Biochemist: The target is a STAS/SEC14 domain-containing protein from Mesorhizobium: MAVFLQRNGALVSLLAEAPADPADGERYVEALGRLSLEQEPFVLLVDIGIEIALSDAQRKAQNLWYKAQREQLEKACRACALVRSAADDNMQRVWQSLFGFPVLVTRSRAEADAFLSGYAPKDYAK

The starting design is an 80-residue minibinder: NEEIDFENEEEGENYDEDDKEVKKIANRLYKELRKAKSKKEAKEIVLTAFKAQKEKQKKEGDFYIFDFIGILEKVIKELQ

Folding the sequences together gives this model.
Amino acid sequence: MAVFLQRNGALVSLLAEAPADPADGERYVEALGRLSLEQEPFVLLVDIGIEIALSDAQRKAQNLWYKAQREQLEKACRACALVRSAADDNMQRVWQSLFGFPVLVTRSRAEADAFLSGYAPKDYAK
Amino acid sequence: NEEIDFENEEEGENYDEDDKEVKKIANRLYKELRKAKSKKEAKEIVLTAFKAQKEKQKKEGDFYIFDFIGILEKVIKELQ
């Protein structure tokens, strides 16, 4: 299993670990759908350490999810941090502009954790 | 040369207006990137293209934004 969504208190994490799996695209799209079901305040960590190859249908599903579910996501999500080995200021600006909540794109998991802790609901570390 | 092979994603027979628009935007972006004289200039071209496209999509209501972000992230990664 390479792509999965997990919850620990108010922290929701979308993670991807080696080795890559042919089903990763499907799991990714399913995880986006599950994020839209979160009704309580949360912070989001995205740490995708592998490339996920999305089919044309899966790319379209991601766009449809954003179009249909962005506003719902913004109701509950307080902040998002994306951990990317190639993170830079341009990537940061791109990702931040997609959402109304604070977004950090960073190379450092420690920086991502610190960022999210500043926005987390009271029981973040639970 | 920072070759990003966008052409291997051919979609001609299953025409979708969003797919055709994404290819047009990608081709225009790579045309501008071939003019860049430095990695810094190339990165500014990417950001400018993103801002222009986001503004257009905001006005028009069409959302193929994650296809476009995928292209931008690939280009940014290649420029590092």

How does it sit?

Structural biologist: Every structure and effect here comes from computation, not measurement. Binder helix 4 lays I65, F66 and I69 across the target's Y66, V94, W95 and L98, with helix 3 alongside. Salt bridges surround this hydrophobic patch, including binder D67 to target R59 and binder E73 to target R84.

Biochemist: What does L29S/K39D/I65P do?

Structural biologist: Predicted binding is reduced. Binder L29 and K39 have no stable target contacts, while I65 touches target Y66 and L98 and hydrogen-bonds through its backbone to target N63. The variant cannot be placed reliably, and no single change can be blamed.

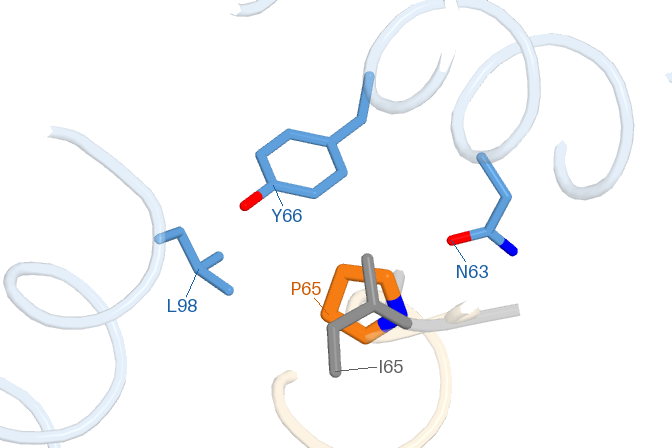
I65P beside target N63, Y66 and L98, with the old side chain gray, the new orange and target residues blue. These views use one predicted model apiece and draw its polar contacts as dashes; the discussion ignores those that don't recur across predictions.

Biochemist: And L29S alone?

Structural biologist: It is predicted to bind worse, with an uncertain placement. Leucine here may support the binder's own fold in a way that small, polar serine cannot.

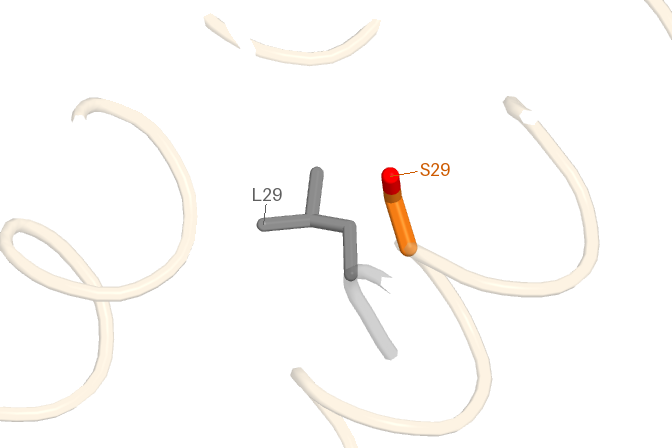
L29S, with no target residue close enough to draw.

Biochemist: What about E11Y/L47N/F66H?

Structural biologist: The predicted effect is strongly negative, leaving no dependable pose. Binder E11 lies outside the interface, but L47 meets target N90 and R93, and F66 nestles among target Q62, W65, Y66, W95 and L98. Histidine may be too polar for that pocket, though its effect is not isolated.

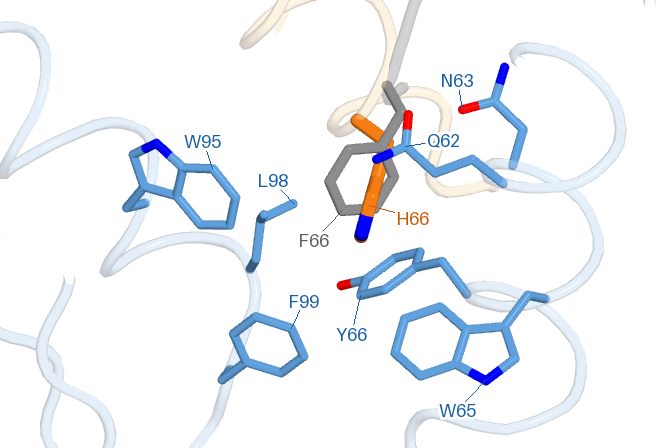
F66H among target W65, Y66, W95 and L98.

Biochemist: How does K43L/F66N/Q80W fare?

Structural biologist: It is predicted to bind far more weakly, and its position is unresolved. The changes remove binder K43's charge, which pairs with target D88, and F66's ring, and enlarge Q80 beside target A86. Losing the ring is again a plausible cause.

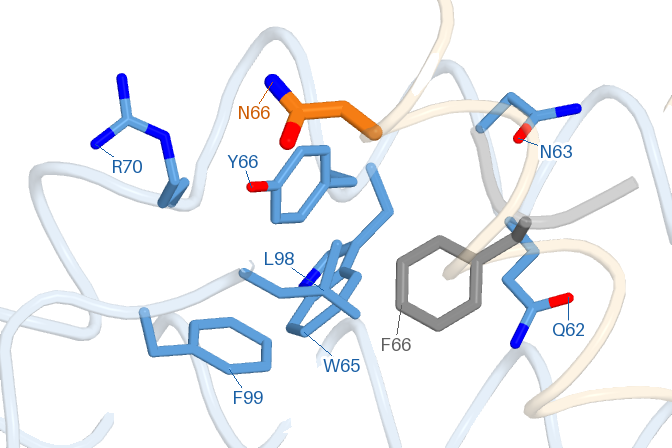
F66N laid onto the earlier pose, near target W65, Y66 and L98.

Biochemist: What happens with L47K?

Structural biologist: It is predicted to be harmful. The binder's leucine rests against target N90 and R93, so lysine might repel that arginine, but there is no trustworthy pose to confirm it.

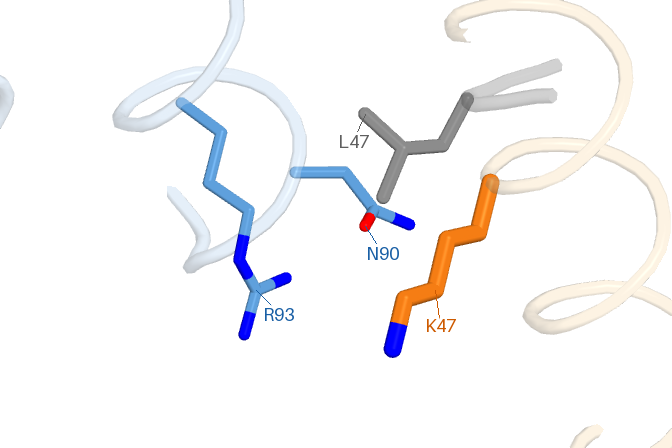
L47K beside target N90 and R93.

Biochemist: And E41K/L47E/I65P?

Structural biologist: Predicted binding is greatly improved, and this becomes the baseline. Binder K41 stays off the interface, E47 only grazes target R93, and P65 keeps contact with target Y66 and L98 while losing the backbone bond to N63. The binder shifts, bringing its K43 against target R93 and its V46 against target N90, and breaking its D19 salt bridge to target K60. Proline may steady the start of helix 4, and glutamate may suit the nearby arginine, but the credit cannot be divided.

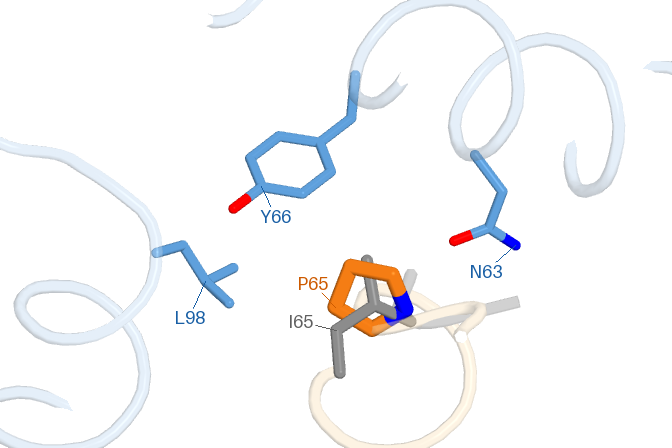
I65P with target N63, Y66 and L98.

Biochemist: What does V22I do to that baseline?

Structural biologist: It is predicted to bind much worse. Neither side chain engages the target, yet binder K43 loses its packing against target R93, as does binder F68 against target V94. Extra bulk in helix 2 may displace the binding helices.

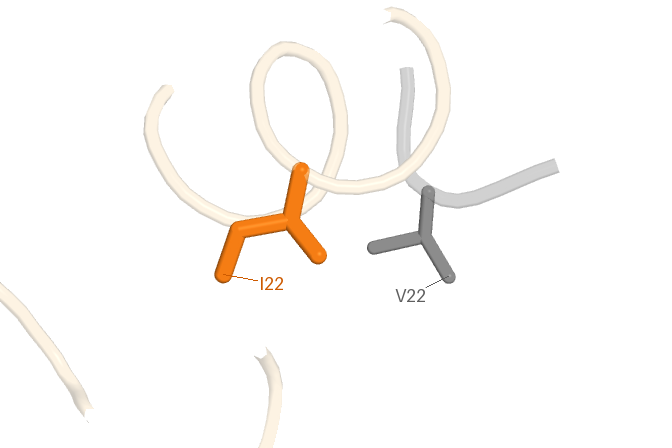
V22I, with no target residue within drawing range.

Biochemist: And L29S in this background?

Structural biologist: It is predicted to be very harmful. Binder L29 still lacks a target partner, yet the docking becomes uncertain, again suggesting a structural role.

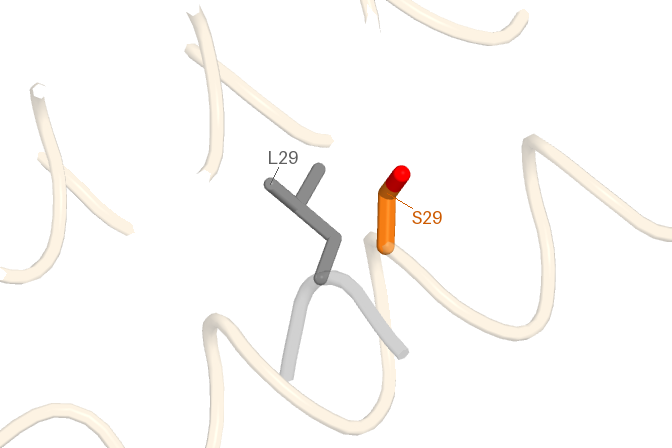
L29S laid onto the earlier pose, with no target residue nearby.

Biochemist: What about V22I/L29S/Y30F?

Structural biologist: Predicted binding is sharply reduced. These helix 2 positions make no lasting target contact before or after, but binder F68 and L72 lose hold of target V94 and M91, respectively. The damage looks indirect.

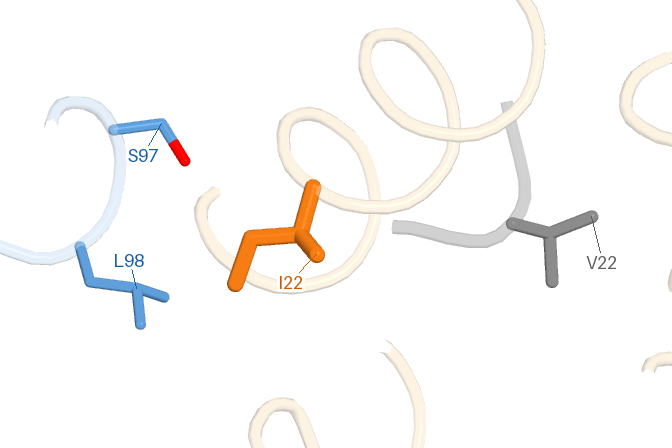
V22I near target S97 and L98, with the old binder laid onto the new pose.

Biochemist: How does L33I do?

Structural biologist: The predicted effect is negative. This helix 2 position stays off the interface, while binder K43 moves from target R93 to D88 and N90. Binder Y15 gains target L64, and binder V46 loses target N90. These exchanges do not clearly explain the result.

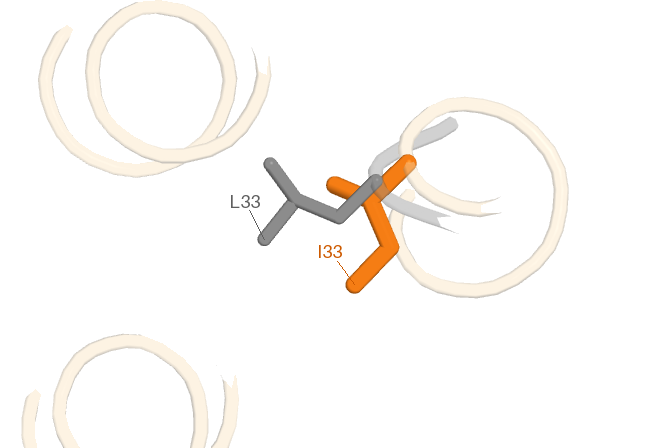
L33I, with the old binder laid onto the new pose and no target residue nearby.

Biochemist: And Q53F?

Structural biologist: This design is predicted to bind more tightly and becomes the baseline. Neither residue at this helix 3 position holds a target contact, though binder D67 now leans against target R59. Phenylalanine might firm up the binder's internal packing.

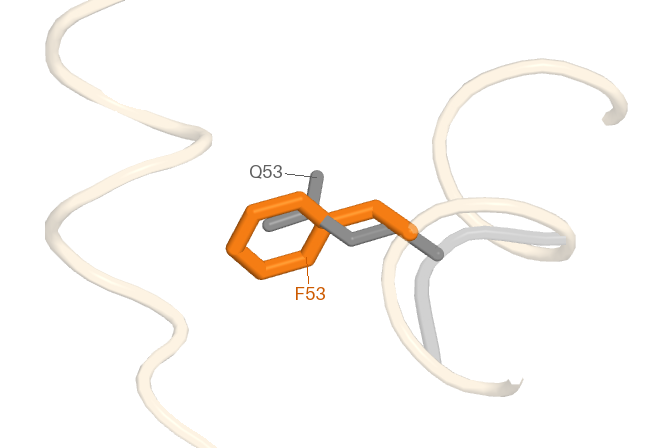
Q53F, with no target residue near enough to show.

Biochemist: What does D62E do?

Structural biologist: Predicted binding is essentially unchanged, so the baseline stays. The binder loop loses its salt bridge to target K67, suggesting that this pairing is dispensable, although relief of repulsion between binder K43 and target R93 could compensate.

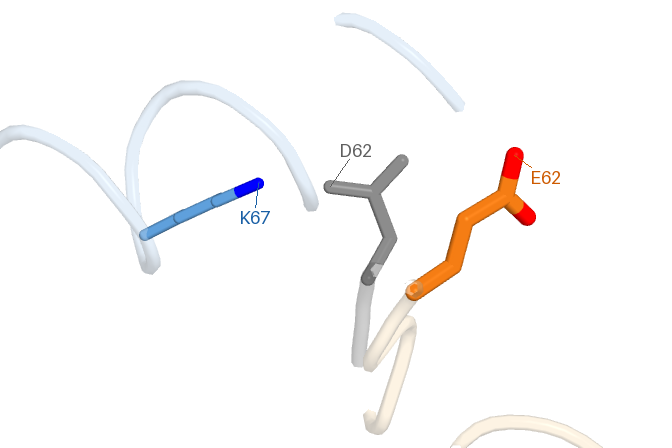
D62E beside target K67.

Biochemist: What about I76Y?

Structural biologist: It is predicted to bind far worse. On binder helix 4, isoleucine fits against target A86, D88 and M91, whereas tyrosine reaches N90 and V94 in a shifted pose. The larger ring probably cannot fit the original site.

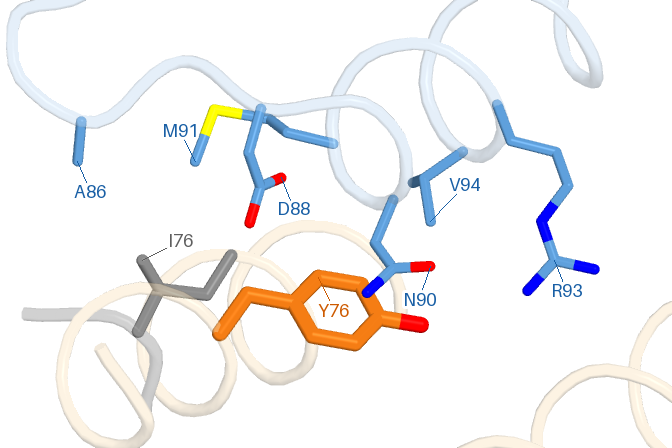
I76Y among target A86, D88, N90, M91 and V94.

Biochemist: And K43L?

Structural biologist: The predicted effect is strongly negative. The binder's lysine lies against target R93 despite their like charges, while leucine meets target D89 and N90. Binder E47 also gains a salt bridge to target R93. That looks favorable, so the contacts leave the loss unexplained.

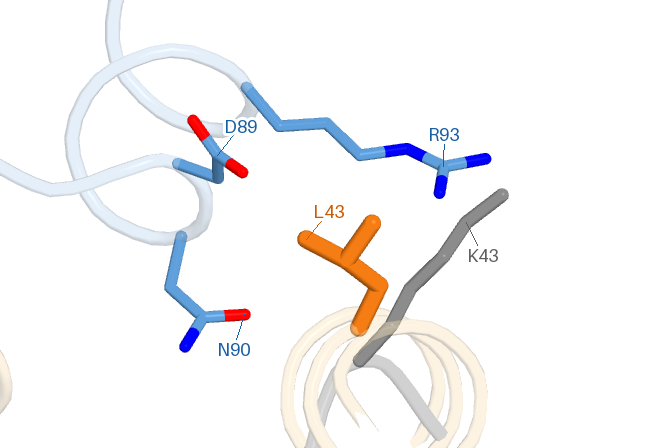
K43L near target D89, N90 and R93.

Biochemist: How does E47F/D62A/P65I fare?

Structural biologist: Predicted binding is greatly reduced. Binder F47, like the baseline's E47, has no steady partner, and A62 cannot pair with target K67. Binder I65 regains the backbone bond to target N63, but binder D67 loses its own bond there, and binder F68 leaves target V94. Undoing the earlier glutamate and proline changes may matter, though neither is isolated.

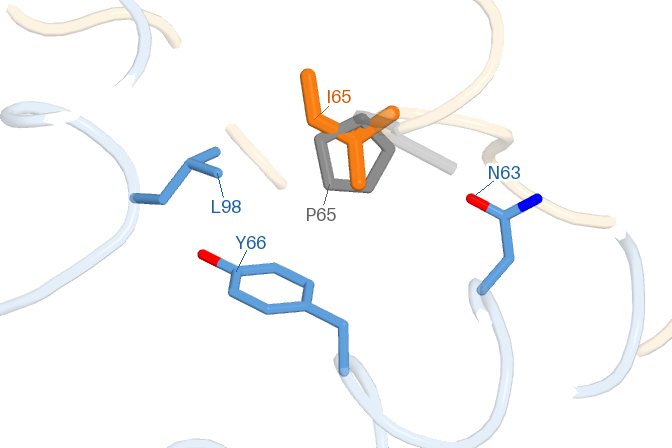
P65I beside target N63, Y66 and L98.

Biochemist: What happens with E73R?

Structural biologist: It is predicted to be harmless, and the baseline stays. The binder's glutamate pairs with target R84 and touches A86 and M91. Arginine instead pairs with target E51, perhaps offsetting its repulsion from R84.

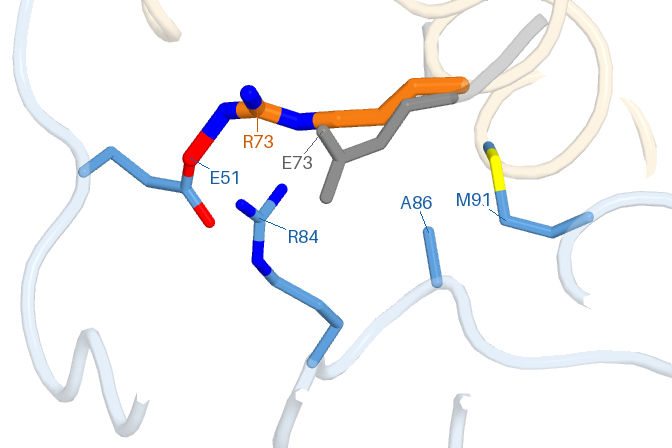
E73R among target E51, R84, A86 and M91.

Biochemist: And F68A?

Structural biologist: It is predicted to bind much more weakly, with no reliable placement. Binder F68 covers target V94, and alanine probably leaves a hydrophobic gap there or within the binder.

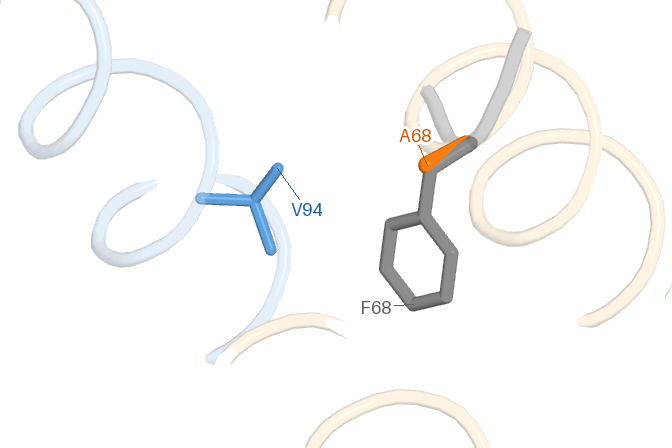
F68A beside target V94.

Biochemist: What about K43G/V46H/F68W?

Structural biologist: Together they are predicted to be very harmful. Binder G43 loses target R93, H46 keeps target N90, and W68 loses target V94. New contacts, including binder E47's salt bridge to target R93, apparently cannot compensate, and the blame cannot be assigned to one change.

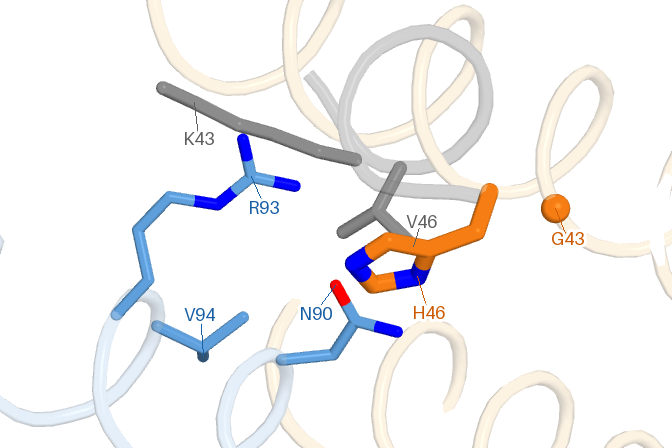
V46H and K43G near target N90, R93 and V94.

Biochemist: Which design is best overall?

Structural biologist: The one carrying E41K/L47E/Q53F/I65P, predicted to bind far better than the start, with a confidently modelled interface: NEEIDFENEEEGENYDEDDKEVKKIANRLYKELRKAKSKKKAKEIVETAFKAFKEKQKKEGDFYPFDFIGILEKVIKELQ

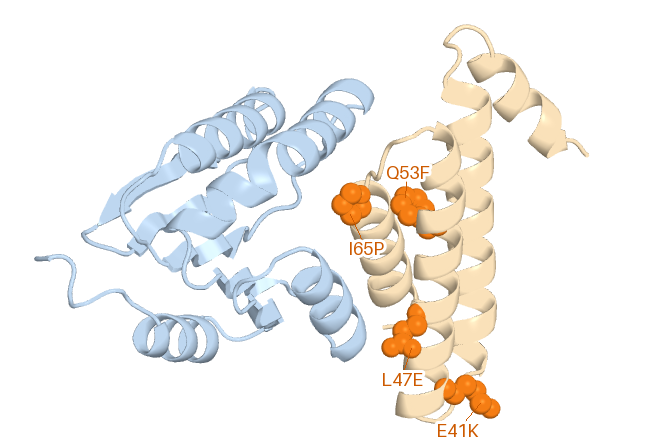
The final complex, with the target pale blue, the binder pale orange and side chains that differ from the start as orange spheres.

Biochemist: So what does this target want from a binder?

Structural biologist: The predictions favor a closely fitted hydrophobic face on helix 4. That means phenylalanine at binder 66 and 68, with I69 and L72, covering target Y66, M91, V94, W95 and L98, and isoleucine rather than tyrosine at binder 76. They favor binder P65, E47 and K41 as a set, plus F53, and lysine over leucine at 43.

At the edges, binder 62 tolerates glutamate and 73 either charge, and an added salt bridge is no guarantee of improvement. The predictions argue against replacing the interface phenylalanines or disturbing binder V22, L29 and L33, which probably support the binding face from behind.